# Side-chain recognition between a minibinder and a bacterial DUF2384 protein

The target was a bacterial DUF2384 domain-containing protein.

Target sequence: MKHKQPEPAATPPAHPEDEPGAFLAEDTAVLYGAADAVTRVKQGLALREFDVLREMLGLTVEDLATRVGISPATLSRRRREVDGGRLDPEHSDRLMRYARLYWQAVQLLGAHEDSARAWLKRPARALDGATPLDFADTEVGGREVETLIQRLEHGVYT

Starting binder sequence: SENEARVEGAFIAIDAFEAIIKLREEGGEDADKKIAEIKAEIEKLGEKYPYPSYKKIAKLVLAL

The two are predicted to dock like this:
Amino acid sequence: MKHKQPEPAATPPAHPEDEPGAFLAEDTAVLYGAADAVTRVKQGLALREFDVLREMLGLTVEDLATRVGISPATLSRRRREVDGGRLDPEHSDRLMRYARLYWQAVQLLGAHEDSARAWLKRPARALDGATPLDFADTEVGGREVETLIQRLEHGVYT
Amino acid sequence: SENEARVEGAFIAIDAFEAIIKLREEGGEDADKKIAEIKAEIEKLGEKYPYPSYKKIAKLVLAL
Repeated sequence: MKHKQPEPAATPPAHPEDEPGAFLAEDTAVLYGAADAVTRVKQGLALREFDVLREMLGLTVEDLATRVGISPATLSRRRREVDGGRLDPEHSDRLMRYARLYWQAVQLLGAHEDSARAWLKRPARALDGATPLDFADTEVGGREVETLIQRLEHGVYT
Repeated sequence: SENEARVEGAFIAIDAFEAIIKLREEGGEDADKKIAEIKAEIEKLGEKYPYPSYKKIAKLVLAL
């Protein structure tokens, strides 16, 4: 028996999200590549990431749970799991979409998080009176918000 | 408060950006005059909103 090597955990269950500096609390586009973000979403984000994003957006548990499509009761049960619980990939992907828009809005607004948070909840004429956050409830709407941010960052393409 | 003023200024600048984009897309009579009026107001408001969020977007507005 010669497998005494400390082998790489080929698919470490890894709960790096349980470490200080939760994944969504930092601008993942700056700190992590797209491939790493896809991997984390496929593995499922730690449930702590839901709480981090909720505080960043200034939402109630019920509001964010509704947007993600998970019941508050299910969240409560999963928090009591030994490892702190995880979101499945579909819920994790939705969290990632909101978090990406949050950091893009922060960058747009000169790193002023209160302005970004307020803007995401503000009806916009470019969105036919919907808020950016409401548009982000779908992937298509999220892409439209990203386009609006790019237009505001870089001006009109003419 | 300062925090409220930073939010207010940012929204004014964003609204101005969107208004100019709409005026250019629609064309319409007096679009150039209305755009110039928006730019003049945005430049004037720089003293009221001396914040990075306002200045960043106002600079883009003035370049439209």

All structures and effects described here were computed by structure prediction, not measured, and real binding may differ.

## Helix 1 and its flanking contacts

With the binder substitution F17→Y, predicted binding deteriorated sharply versus the starting design, which remained the running best. F17, in helix 1, had packed against target R151, L152 and G155, whereas the variant could not be placed reliably on the target. Tyrosine adds only a hydroxyl, so the site may lack room or a polar partner for it.

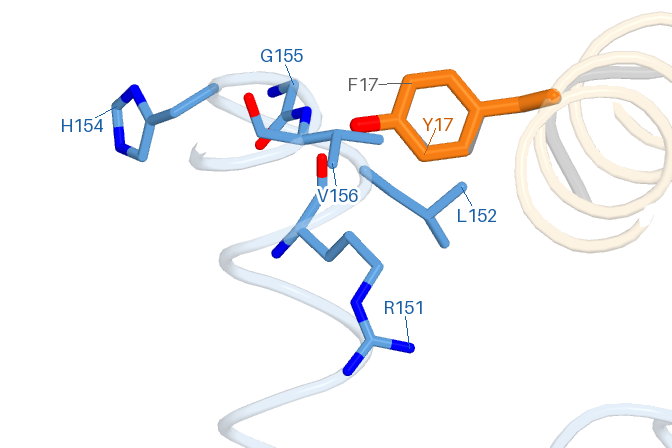
F17→Y laid onto the earlier pose near target R151, L152 and G155, with the old side chain gray, the new one orange and target residues blue. Only one of the repeated predictions is pictured each time, with dashes for its possible hydrogen bonds; the discussion ignores those that don't recur across predictions.

The predicted outcome of E18→M for engagement of the target was a loss. Binder E18 had only grazed target R125, A126 and L148, while methionine packed against L127 and L148. The binder shifted, and its N3 lost hydrogen bonds to target H112 and D114. The added hydrophobic contact apparently did not repay the loss of the acid or of those bonds.

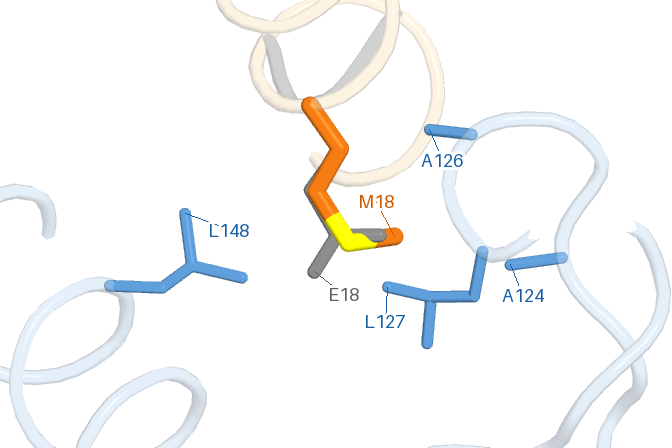
E18→M near target A126, L127 and L148, with the old binder laid onto the new pose.

The variant R6→D was predicted to be affinity-reducing. Binder R6, early in helix 1, had rested against target H112, which the shorter aspartate scarcely reached. Binder E18 gained hydrogen bonds to the backbone of target R125 and A126, but F17 left target G155. Lost reach and reversed charge could both have contributed.

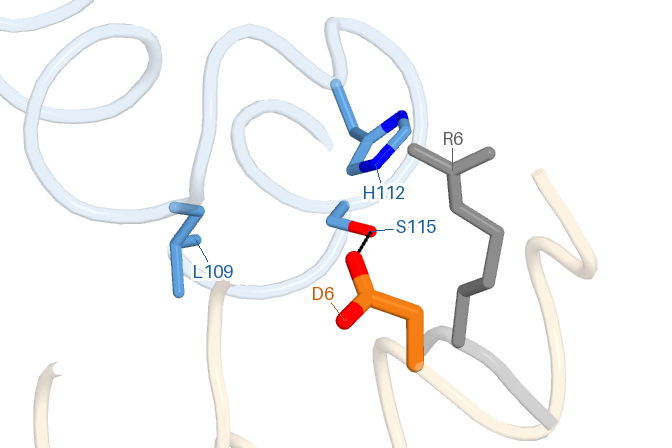
R6→D near target L109, H112 and S115.

With E18→V, predicted binding fell below that of the running best. The glutamate's light contacts with target R125, A126 and L148 gave way to a complex with no dependable pose. Valine removes the charge, and its branched side chain is less suited to a helix; either might have mattered.

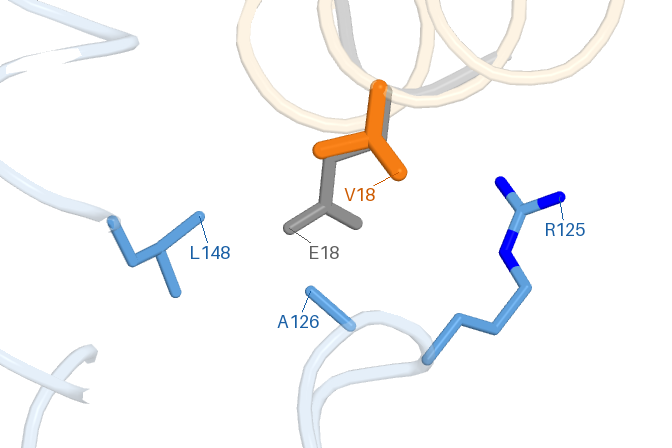
E18→V laid onto the earlier pose near target R125, A126 and L148.

For E18→Q, the expected effect on engagement was a loss. Glutamine packed against target A126 and L148, but the binder moved and its N3 again lost its hydrogen bonds. Because glutamine is nearly the same size as glutamate, the result suggested that negative charge was useful here, perhaps owing to nearby target R125.

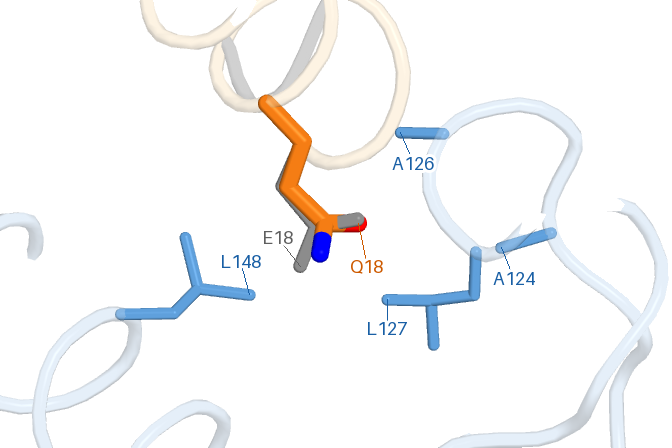
E18→Q near target A126, L127 and L148, with the old binder laid onto the new pose.

The substitution E18→S was predicted to be strongly affinity-reducing. No trustworthy pose emerged to compare with the glutamate's position beside target R125, A126 and L148. Serine is small and polar, but like the preceding replacements here, it carries no charge.

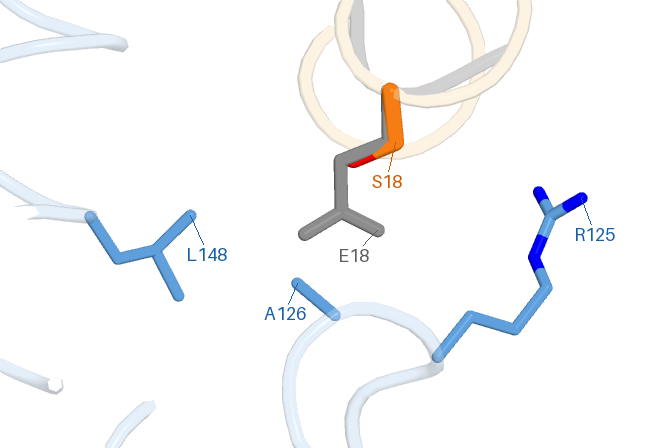
E18→S laid onto the earlier pose near target R125, A126 and L148.

With N3→R, computed binding deteriorated greatly. Binder N3, at the start of helix 1, had hydrogen-bonded to target H112 and D114. Arginine might seem a natural partner for D114, yet the variant's placement was uncertain. A long side chain may have been unable to reproduce the close polar fit of asparagine.

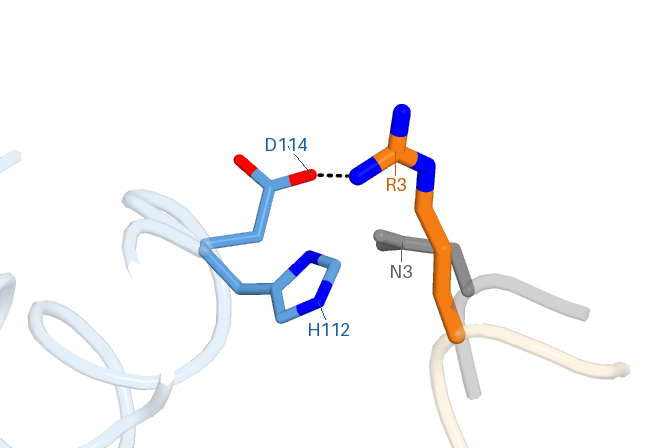
N3→R near target H112 and D114.

## Helix 3 and the target's leucine pair

The predicted outcome of I57→F was essentially no change, and the starting design remained the running best. Binder I57, in helix 3, had only brushed target L108 and L109, whereas the larger phenylalanine packed against both. The pose shifted, however, and binder N3 lost its hydrogen bonds, so the gain and the loss may have cancelled.

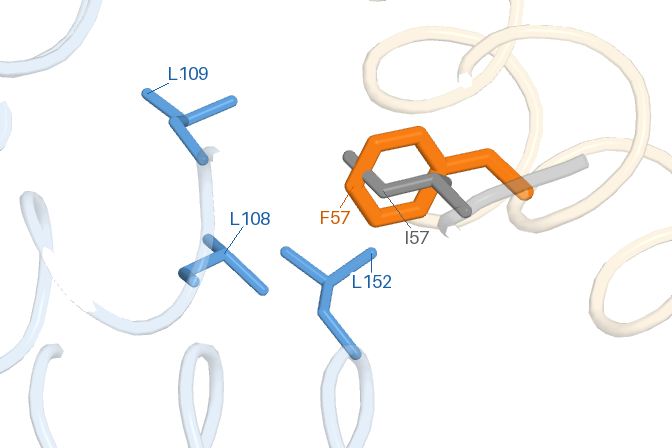
I57→F near target L108, L109 and L152, with both side chains shown.

## The polar edges of helix 1

The variant V7→R was predicted to be affinity-enhancing and became the running best. Binder V7 had packed against target S115, while arginine reached A118. Binder N3 moved its packing from target D114 to H112, and I14 lost contact with target W119. The contacts did not fully explain the gain, although a long, positive side chain plausibly suited a surface bearing the acidic D114.

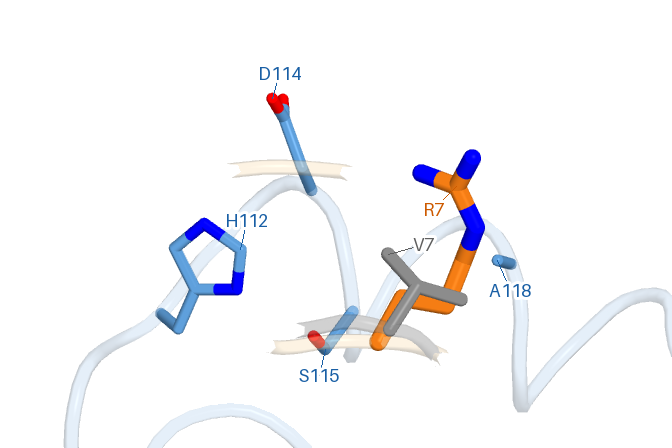
V7→R near target D114, S115 and A118.

With I21→H added to this arginine variant, predicted binding held steady, and the substitution was not kept. Binder I21 had packed against target Y157, whereas histidine made no lasting contact. Binder K22 also came close to the like-charged target R125. The tolerance of both changes suggested that the Y157 contact contributed little.

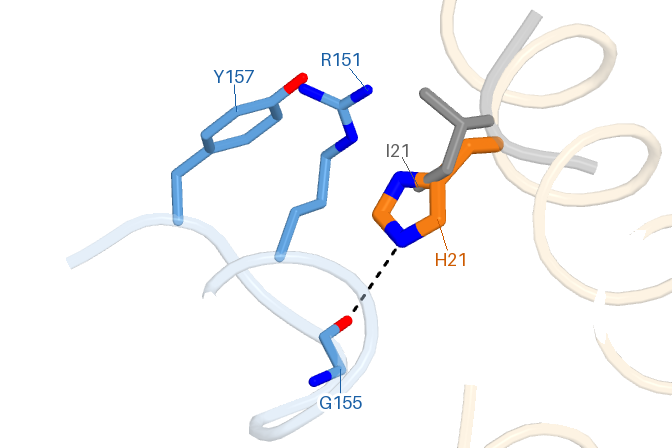
I21→H near target R151, G155 and Y157.

The modelled outcome of D15→N for engagement was a large loss. Binder D15, midway along helix 1, had formed a salt bridge with target R122, and asparagine retained only a hydrogen bond. New packing by binder E18 and K22 against target R125 did not compensate. Since the amide preserves the shape of aspartate, charge was probably the important property.

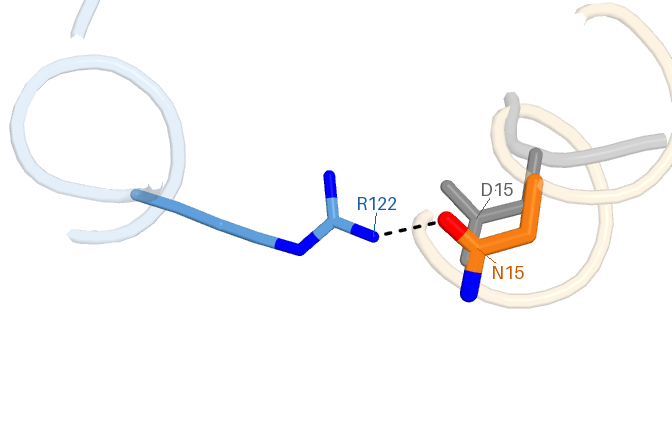
D15→N beside target R122.

The substitution E18→D was predicted to be strongly affinity-enhancing and joined R7 in the running best. Where glutamate had made only glancing contacts, aspartate packed against target A126 and L148. The binder settled into a new pose, in which its E8 formed a salt bridge with target R122 and its F11 gained target L109 and S115. Binder N3 and R6 let go of target H112.

Methionine and glutamine had also reached target L148, so that contact alone was an unlikely explanation. Aspartate keeps the charge on a side chain one methylene shorter, which may have allowed the helix to seat better.

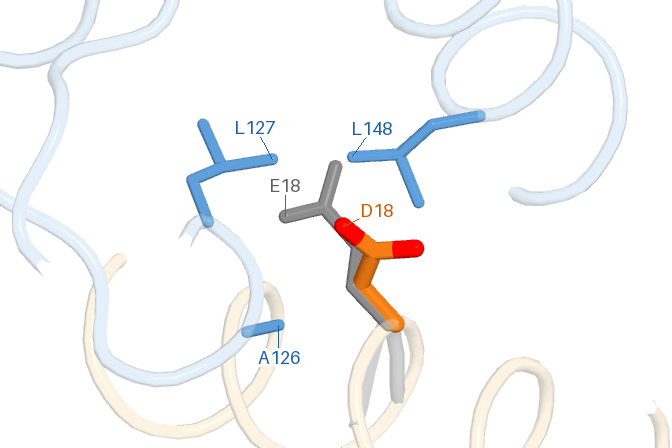
E18→D near target A126, L127 and L148, with the old binder laid onto the new pose.

## The binder's C-terminus

With L64→Y, predicted binding deteriorated sharply versus the running best. The binder's terminal L64 had only skimmed target V156, and tyrosine found no stable partner. The pose shifted: binder N3 and R6 returned to target H112, while the E8 salt bridge and the added F11 contacts disappeared. This reversal may account for the loss, though the local contacts did not reveal its cause.

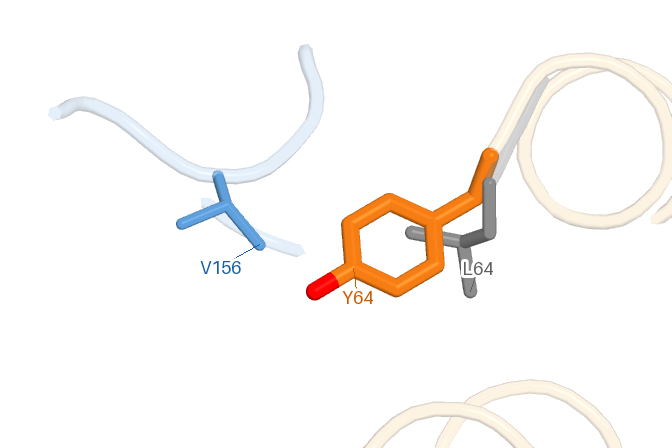
L64→Y near target V156, with the old binder laid onto the new pose.

## The central face of helix 1

The expected outcome of D18→S was a large loss of engagement. Serine kept the contact with target L148 but lost A126. Binder K22 also left A126, forming a salt bridge with target D128 instead. Shortness alone thus seemed insufficient at position 18, where every neutral residue tried had fared worse than the acid it replaced.

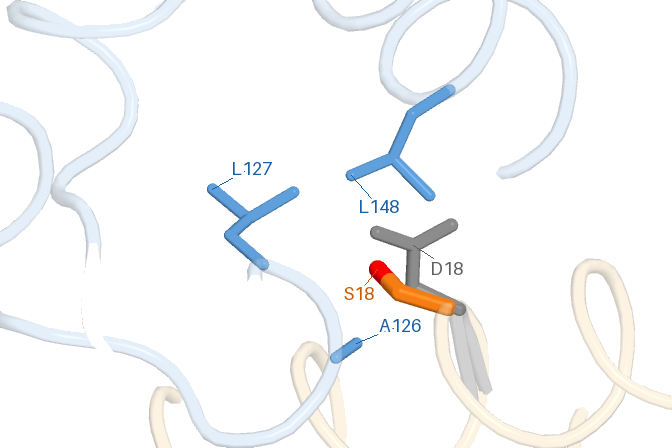
D18→S near target A126, L127 and L148.

The variant R7→K was predicted to be affinity-neutral, and arginine was retained. Binder R7 had packed against target S115 and A118; lysine kept S115 and exchanged A118 for a salt bridge with D114. Either long, basic side chain appeared to serve, and the salt bridge brought no net advantage.

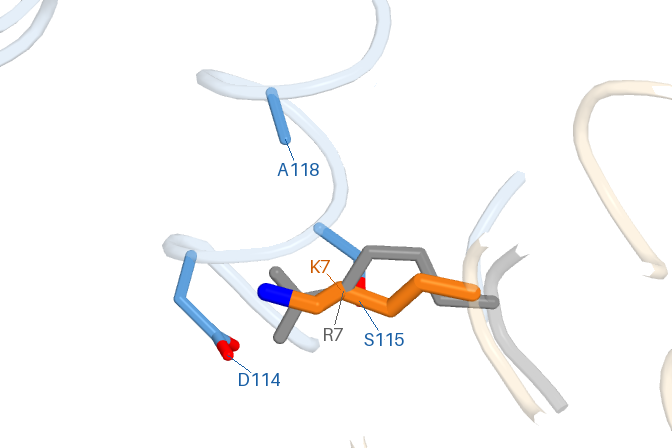
R7→K near target D114, S115 and A118.

With F11→L, computed binding fell far below that of the running best. Binder F11 had nestled among target L109, S115, A118, W119 and R122, and the leucine variant had no well-defined pose. Leucine is also hydrophobic, but it probably could not fill the space occupied by the broad aromatic ring.

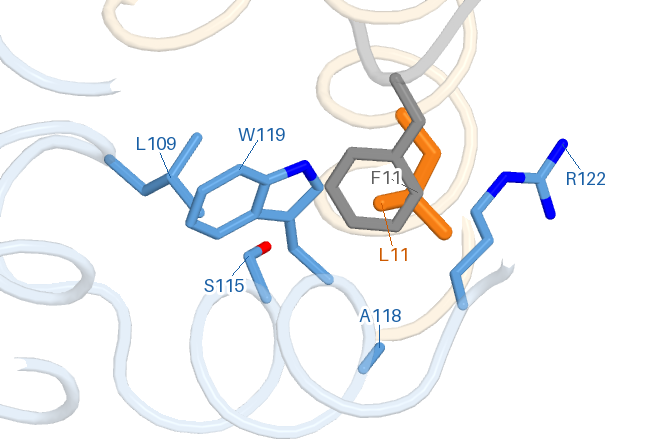
F11→L laid onto the earlier pose near target L109, S115, A118, W119 and R122.

## What the target favors in a binder

The best design overall carried V7→R and E18→D. It had a confidently modelled interface and was predicted to bind far better than the starting design.

Final binder sequence: SENEARREGAFIAIDAFDAIIKLREEGGEDADKKIAEIKAEIEKLGEKYPYPSYKKIAKLVLAL

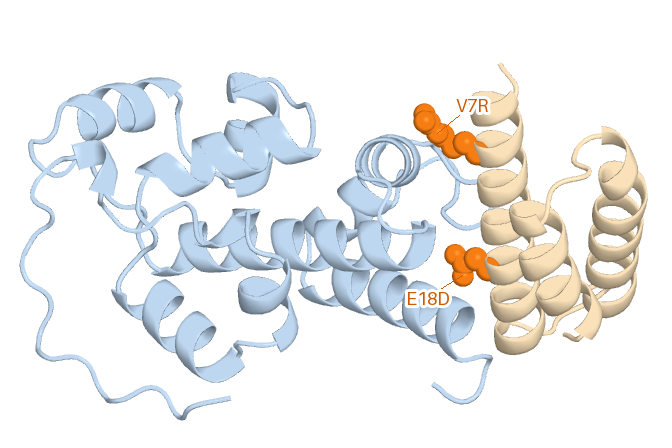
The whole final complex, with the target pale blue, the binder pale orange and the substituted side chains R7 and D18 as orange spheres.

The predictions favored an interface carried mainly by binder helix 1. Its hydrophobic center was F11 against the target patch around W119, and F17 against target L148, R151 and L152. Phenylalanine was preferred to leucine at position 11 and to tyrosine at position 17. Binder I14 and L60 also packed against target L152, but were not varied.

Around this center, the predictions favored aspartate at binder positions 15 and 18 and a long, basic residue at position 7. In the final model, D15 paired with target R125 and hydrogen-bonded to the backbone of R125 and A126, while D18 lay against A126 and L148. Binder E8, E25 and E41, none of them varied, formed salt bridges with target R122, R151 and R125, respectively.

The computed results argued against neutralizing binder position 15 or 18 and against tyrosine at position 64. In the starting pose, they also disfavored arginine at position 3 and aspartate at position 6. Positions 21 and 57 tolerated the substitutions tried, and extra contact was not in itself enough to improve predicted binding.